Substitutions in a nanobody against a recombinase domain-containing protein

Target, from a gammaproteobacterial recombinase domain-containing protein: MTRTEHQQHRQHVLNLVYPLVKAGWKIPSYQKAVNYLNAKEIRTARGNPWTRKRLFRFLQNAGYSGLWGLKQLDIAPEIASK

Starting nanobody, numbered sequentially rather than by an antibody scheme: QVQLVESGGGSVQAGGSLRLSCAASGTRGSILFMGWFRQAPGKEREGVAALNKILGITYYADSVKGRFTVSLDNAKNTVYLQMNSLKPEDTALYYCAAFVLYRENGRLRAVYLYWGQGTQVTVSA

The predicted pose of the binder on its target:
């Protein structure tokens, strides 16, 4: 996977998780978010199924304080461009 | 500008039924979630029933399970609340709420929360 493809994949995952977290009166559990991604057959960059730990680390590496951090954003998250 | 318009409120005797409607108009975004909140005098606003379109699930407050049913007409962007076996404790101002996803140039931009003006439900003993 190229660097560009990796960043596009990371952005795609954020584009799926952010609306999930924003829509509703409470933040979904990590397990619900994981189940959603896996049911859509969205995998990690390495091709693995999501787990709660993998999703938490993904969000941390993208610069967010978990699902709670995404809930606080007024504007949709973008992977840092440069 | 998204507008949420509630209707169907009114006064009813305990044990009766009412059906609330909330129509969304003026949206350029995708509705992700629609539901009902209520607020009785001197109490905090609470969630009553809602449809989460992303997860494909419904939510109900414990106090209304088995008595209330939420449903959605996607073609009309209208959510309904069928309220059966009404109790005086259900007396409140009922608000419609919607979370709407907006895109800009095909890119995900934001999710905003909109509220209706509320419709009064009064249940007499």
């Amino acid at each position: 996977m190229t660097r560009t493809e990796h960043q596009q994949h990371r952005q795609h995952v954020l584009n799926l998780v952010y609306p999930l977290v924003k829509a509703g009166w409470k933040i979904p559990s990590y397990q619900k978010a994981v189940n959603y991604l896996n049911a859509k057959e969205i995998r990690t960059a390495r091709g693995n199924p999501w787990t709660r730990k993998r999703l938490f680390r993904f969000l941390q590496n993208a610069g967010y304080s978990g699902l709670w951090g995404l809930k606080q954003l007024d504007i949709a998250p973008e992977i840092a461009s440069k | 500008q998204v507008q949420l318009v509630e209707s169907g409120g009114g006064s009813v005797q305990a044990g009766g039924s009412l059906r609330l409607s909330c129509a969304a108009s003026g949206t350029r975004g995708s509705i992700l979630f629609m539901g009902w909140f209520r607020q009785a005098p001197g109490k905090e606003r609470e969630g009553v029933a809602a449809l989460n379109k992303i997860l494909g699930i419904t939510y109900y407050a414990d106090s209304v399970k088995g008595r209330f049913t939420v449903s959605l007409d996607n073609a009309k962007n209208t959510v309904y609340l069928q309220m059966n076996s009404l109790k005086p404790e259900d007396t409140a101002l009922y608000y419609c709420a919607a979370f709407v996803l907006y895109r800009e140039n095909g890119r995900l931009r934001a999710v905003y929360l909109y509220w209706g003006q509320g419709t009064q439900v009064t249940v007499s003993a």

Every structure and binding effect below is computed, not measured.

1. In the starting design, our first parent, CDR3's Leu108 touches target Asn15, Tyr18, Pro19 and Ala76, while Tyr112 grazes target Asp74 and Ile75. Does Leu108Gln + Tyr112Lys make the association less stable? Prediction: yes, much less. The variant finds no reliable docking position. Losing leucine's nonpolar contacts may matter, but either substitution could be responsible.

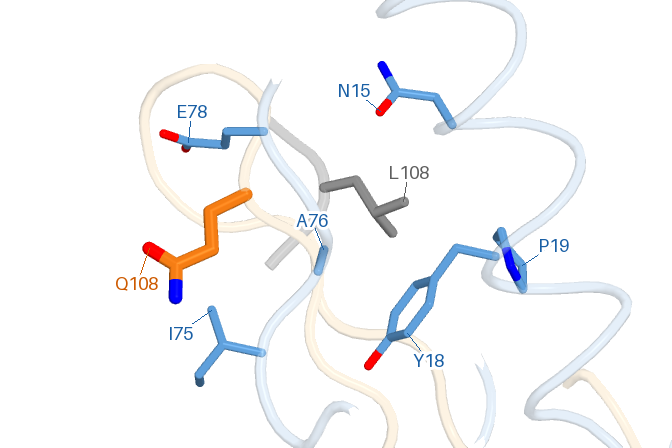
Leu108Gln overlaid on the parent's pose near target Asn15, Tyr18, Pro19 and Ala76, with the old side chain gray, the new one orange and target residues blue. Dashes in these pictures mark polar contacts in a single prediction; a bond that most other predictions lack is treated as absent in the text.

2. CDR2's Leu55 rests against target Leu20 and Tyr36. What is the expected binding outcome of Leu55Ala? Prediction: probably greatly diminished binding. Alanine only brushes Leu20, and its methyl group seems too short to cover this hydrophobic patch.

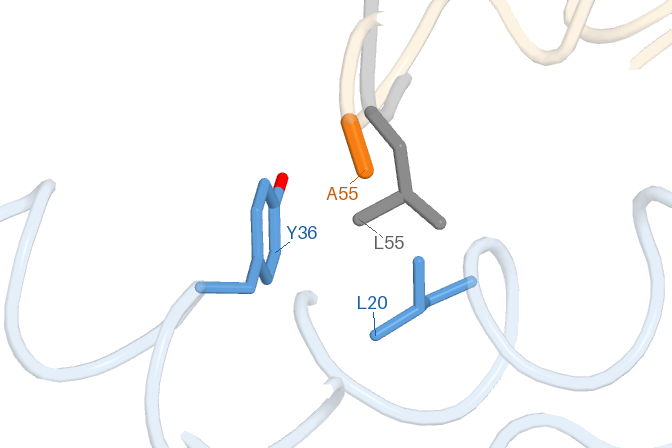
Leu55Ala beside target Leu20 and Tyr36.

3. In CDR3, Phe99 lies across target Lys22, Ala23 and Gly24, and Val111 also meets Lys22. Is Phe99Asp + Val111Tyr a gain or a loss for binding? Prediction: seemingly a large loss. No dependable binding arrangement emerges. A buried charge or an oversized ring could each explain it.

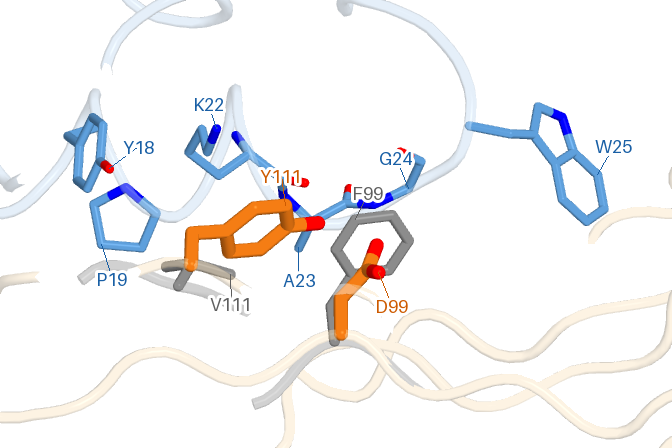
Phe99Asp + Val111Tyr overlaid on the parent's pose near target Lys22, Ala23 and Gly24.

4. Phe99 still covers target Lys22 through Gly24. Compared with the parent, does Phe99Thr improve binding? Prediction: yes, binding improves. Threonine hydrogen-bonds to the Lys22 backbone. Binder Asn52 and Ile54 now reach target Ala23, and binder Leu101 reaches target Pro19, suggesting that removing the ring lets the loops settle closer. This design becomes the parent.

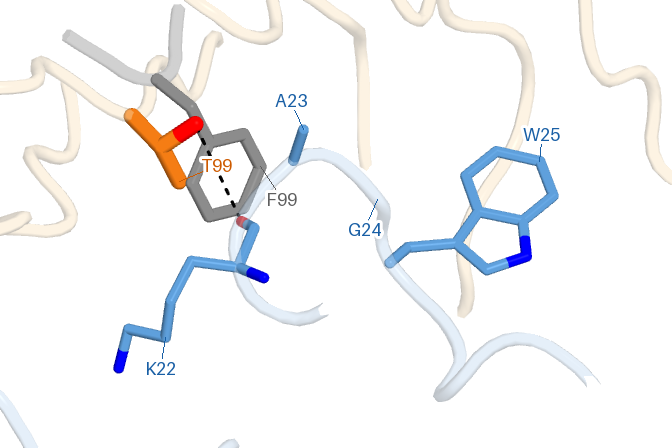
Phe99Thr beside target Lys22, Ala23 and Gly24.

5. CDR2's Ala50 and Tyr59 both contact target Trp25. Is Ala50Tyr + Tyr59Trp a stronger binder, a weaker binder or no change? Prediction: a much weaker binder. Tyr50 still meets Trp25, but Trp59 makes no lasting contact, and CDR3 loses contacts with target Asp74 and Ala76. Together, the larger rings may crowd Trp25.

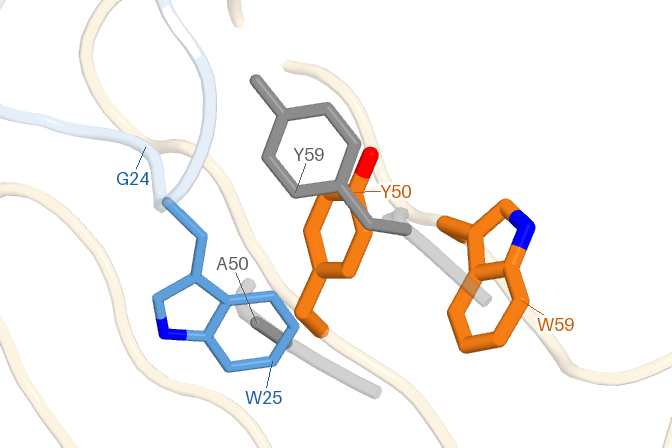
Ala50Tyr + Tyr59Trp around target Gly24 and Trp25.

6. CDR1's Phe33 sits against target Ala23, Gly24 and Trp25. Would Phe33Met make the binder better? Prediction: probably not; it looks worse. Methionine keeps only Ala23, and binder Thr99's hydrogen bond shifts from the target's Lys22 backbone to that of Ala23. A flexible chain apparently covers this loop less well than a flat ring.

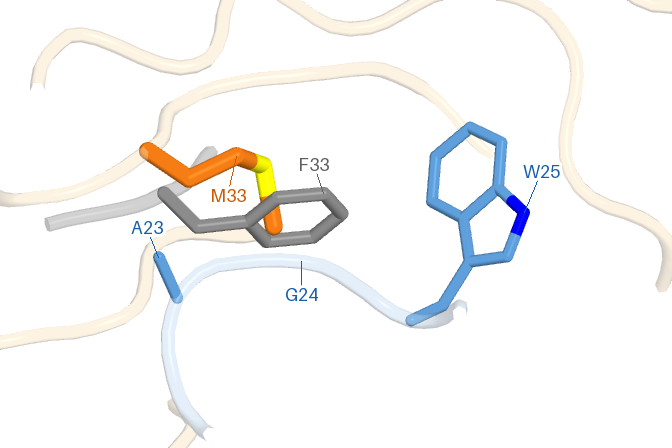
Phe33Met beside target Ala23, Gly24 and Trp25.

7. CDR3's Ala110 nestles against target Ile75. Does Ala110Asp make the association less stable? Prediction: yes, it becomes less stable. Aspartate only skims target Asp74 and Ile75, while neighboring binder residues let go of Asp74 and Ala76. Extra bulk may displace the loop, with charge repulsion possibly contributing.

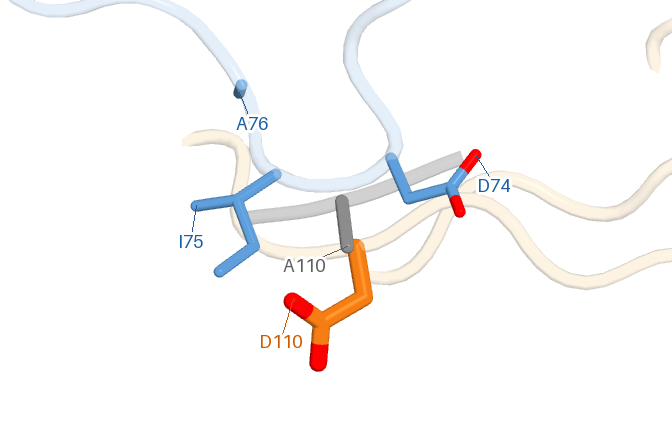
Ala110Asp beside target Asp74, Ile75 and Ala76.

8. In this parent, Leu55 touches target Leu20 and Tyr112 touches target Asp74. What is the expected outcome of Leu55Val + Tyr112Arg? Prediction: probably unchanged binding. Valine contacts target Tyr36 instead, and arginine forms no persistent contact despite the nearby acid. Valine may retain enough hydrophobic surface, though the two effects could also cancel. The parent stays.

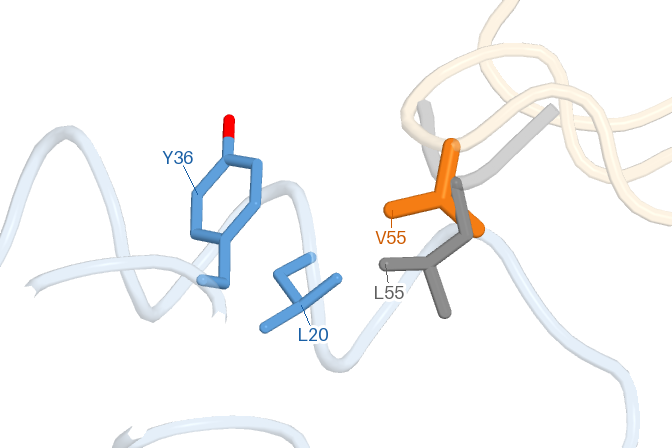
Leu55Val beside target Leu20 and Tyr36.

9. Binder Tyr59 leans on target Trp25. Is Tyr59Ser a gain or a loss for binding? Prediction: seemingly a large loss. Serine still reaches Trp25, while binder Tyr112 leaves target Asp74. The contacts alone explain little, but a small polar residue presumably shields less of the tryptophan.

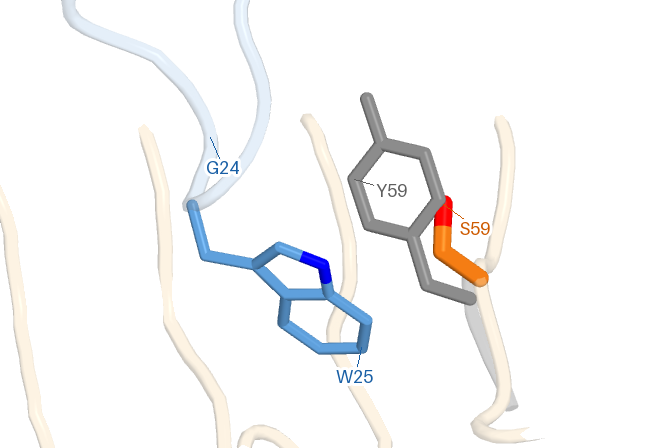
Tyr59Ser beside target Gly24 and Trp25.

10. CDR3's Leu101 rests on target Pro19. Does Leu101Asp bind better than the parent? Prediction: no, binding declines. Aspartate holds no stable contact, and binder residues 110 to 112 lose their hold on target Asp74 and Ile75, including a backbone hydrogen bond. A carboxylate is probably a poor partner for proline's nonpolar ring.

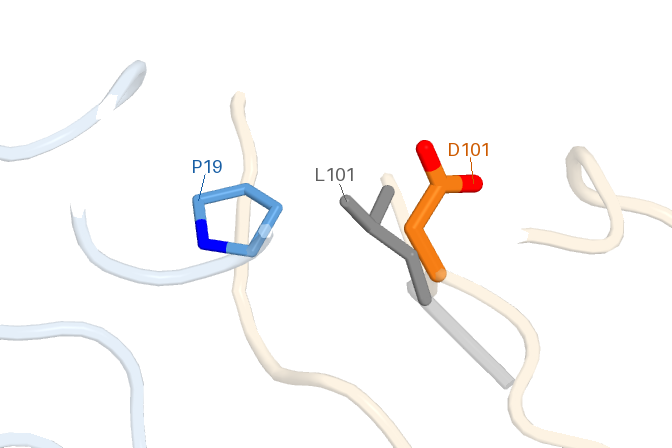
Leu101Asp near target Pro19.

11. Binder Ala110 again starts against target Ile75. Is Ala110Thr stronger, weaker or no change? Prediction: a much weaker binder. Like aspartate, threonine just grazes target Asp74 and Ile75, and its neighbors lose Asp74 and Ala76. Since threonine is uncharged, limited room is the likelier shared explanation.

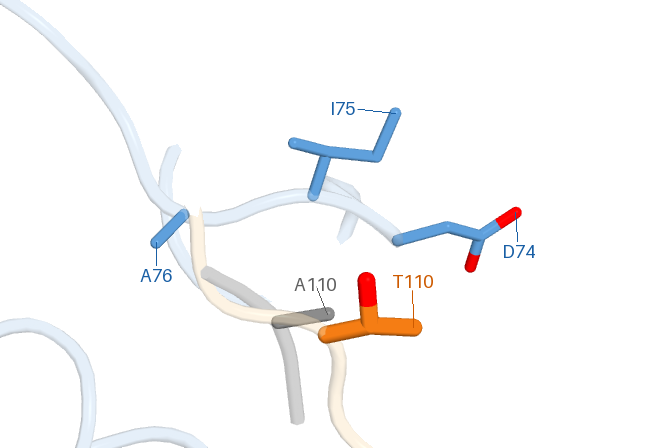
Ala110Thr beside target Asp74, Ile75 and Ala76.

12. CDR2's Ile54 fits among target Pro19, Leu20, Ala23 and Tyr36. Would Ile54Val make the binder better? Prediction: probably, yes. Valine keeps the same partners, while binder Tyr59 gains target Gly24 and binder Leu108 loses target Ala76. The contacts give no clear reason, though the shorter side chain may fit more comfortably. This is the new parent.

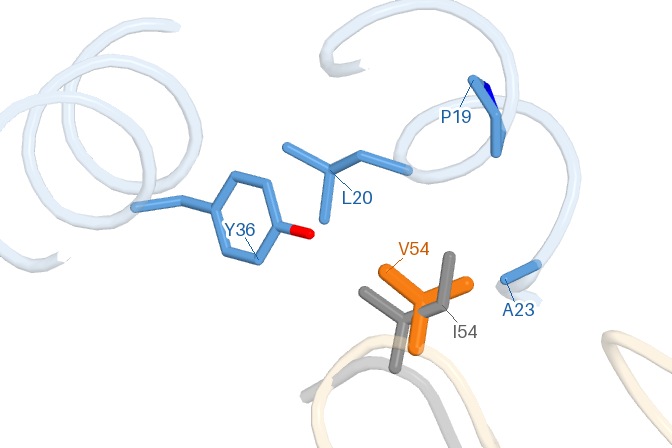
Ile54Val among target Pro19, Leu20, Ala23 and Tyr36.

13. Binder Leu55 now contacts target Leu20 and Tyr36. Does Leu55Phe make the association less stable? Prediction: yes, far less. The ring adds target Pro28 and Lys32, but binder Asn52 loses target Ala23 and binder Tyr59 loses target Gly24. The bulk may lever the rest of CDR2 out of place, so touching more residues need not help.

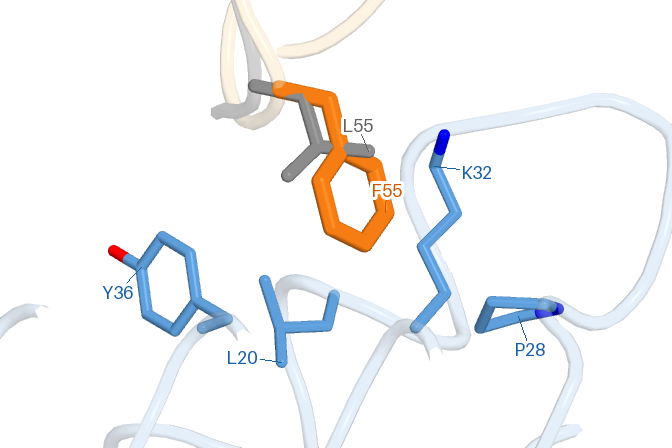
Leu55Phe among target Leu20, Pro28, Lys32 and Tyr36.

14. Binder Tyr59 touches target Gly24 and Trp25. Binder Val111 touches target Tyr18 and Lys22 and makes a backbone hydrogen bond with target Asp74. What is the expected outcome of Tyr59Leu + Val111Ala? Prediction: probably improved binding. Leucine keeps Trp25, while alanine retains valine's contacts and adds a hydrogen bond from its backbone to Tyr18. Binder Thr99 now lies against Lys22 and binder Leu101 against Tyr18. CDR3 may sit closer, although neither substitution can be credited alone. Both pass into the new parent.

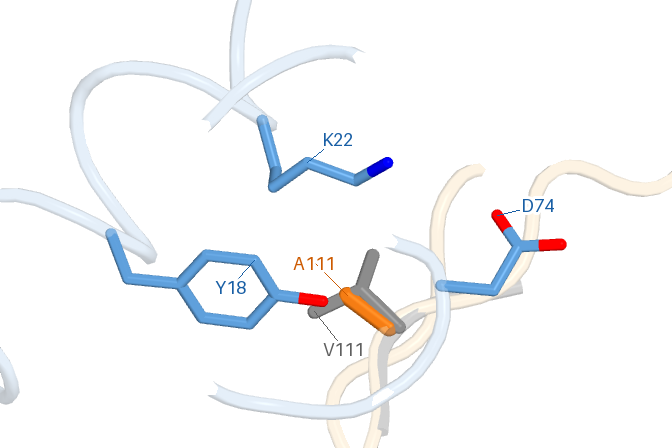
Val111Ala beside target Tyr18, Lys22 and Asp74.

15. Binder Phe33 still spans target Ala23, Gly24 and Trp25. Is Phe33Tyr a gain or a loss for binding? Prediction: seemingly a large loss. Tyrosine keeps those partners, and binder Leu55 merely loses target Lys32, so the contacts hardly explain the drop. Perhaps the added hydroxyl is buried without a hydrogen-bond partner.

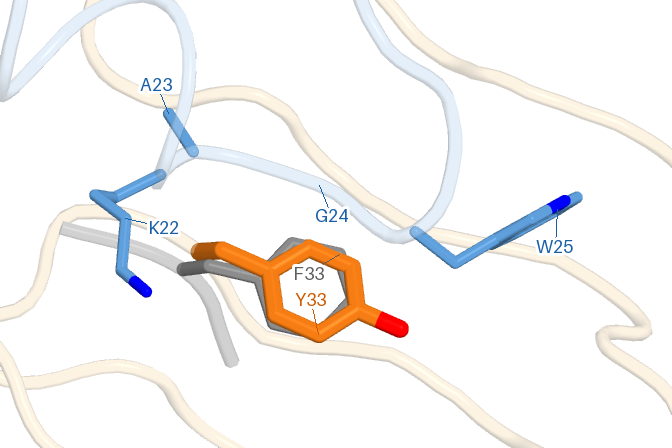
Phe33Tyr beside target Ala23, Gly24 and Trp25.

16. Binder Leu55 reaches target Leu20, Lys32 and Tyr36 in this parent. Does Leu55Ser improve on its binding? Prediction: no, binding declines sharply. Serine scarcely reaches Leu20, and binder Leu101 and Ala111 lose their contact and hydrogen bond, respectively, with target Tyr18. Like alanine, serine probably leaves the hydrophobic patch uncovered.

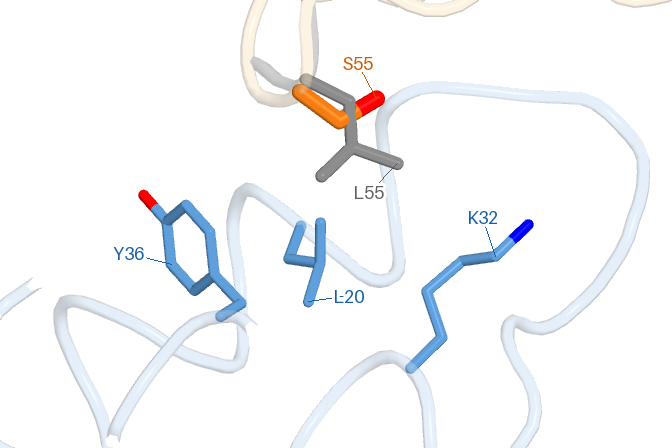
Leu55Ser near target Leu20, Lys32 and Tyr36.

17. Binder Leu108 lies against target Asn15 and Pro19. Is Leu108Ser stronger, weaker or no change? Prediction: a weaker binder. Serine makes only glancing contact with target Glu78, though binder Arg109 picks up Asn15. This helix face seems to prefer a nonpolar partner, consistent with the glutamine in design 1.

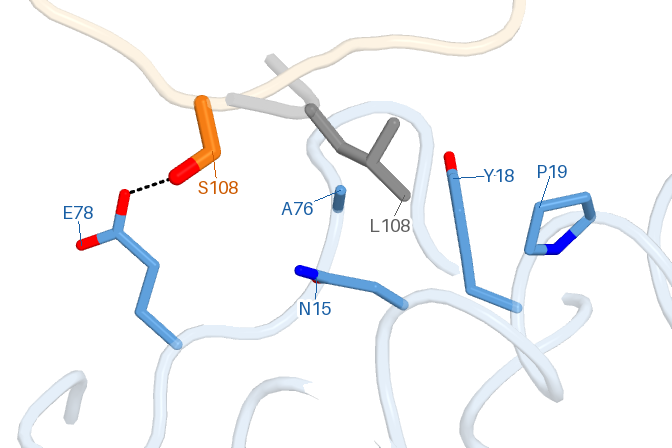
Leu108Ser near target Asn15, Pro19 and Glu78.

18. Binder Phe33 covers target Ala23 through Trp25, while CDR2's Asn52 touches Ala23 and hydrogen-bonds to its backbone. Would Phe33Trp + Asn52Asp make the binder better? Prediction: probably not; it looks far worse. Tryptophan loses Trp25, and aspartate keeps the Ala23 contact without the hydrogen bond. The ring may be too large, and a carboxylate cannot donate to a backbone carbonyl, but the two effects cannot be separated.

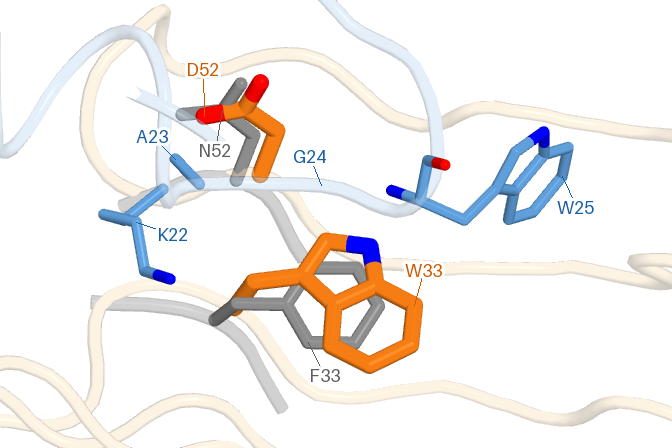
Phe33Trp + Asn52Asp beside target Ala23, Gly24 and Trp25.

The best overall is design 14, which carries Ile54Val + Tyr59Leu + Phe99Thr + Val111Ala. It has a confidently modelled interface and is predicted to bind far better than the start.

Final sequence: QVQLVESGGGSVQAGGSLRLSCAASGTRGSILFMGWFRQAPGKEREGVAALNKVLGITLYADSVKGRFTVSLDNAKNTVYLQMNSLKPEDTALYYCAATVLYRENGRLRAAYLYWGQGTQVTVSA

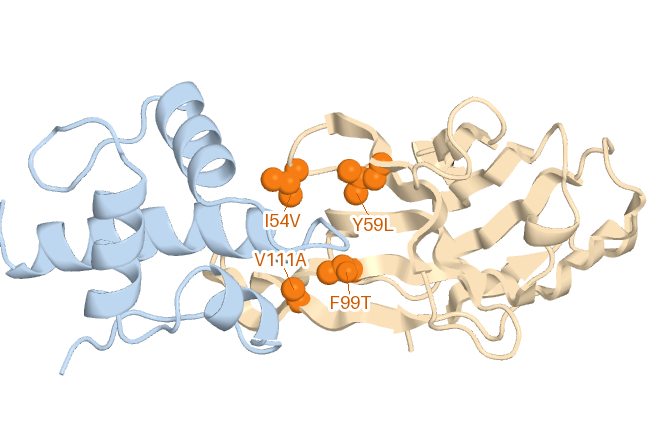
The final complex, with the target pale blue, the binder pale orange and the substituted side chains as orange spheres.

So what does this target want? The predictions favor closely fitted nonpolar side chains. Around target Ala23 through Trp25, that means phenylalanine at binder position 33 and a sizeable residue, leucine or tyrosine, at 59, with binder Phe37 and Ala50 completing the Trp25 site. Against target Leu20 and Tyr36, they favor valine at 54 and a medium aliphatic residue at 55. Leucines at 101 and 108 cover target Pro19.

Elsewhere, the predictions favor small side chains: threonine at 99, alanine at 110 and, tested only in combination, alanine at 111. The final model's polar links run from binder Asn52 to the target's Ala23 backbone, from the binder's backbone at 109 and 111 to target Ala76, Asp74 and Tyr18, and from binder Arg109 to target Glu78 as a salt bridge.

The changes predicted to cost binding are small or polar replacements for the leucines, serine at 59, added bulk at 55 or 110, and even close relatives of phenylalanine at 33.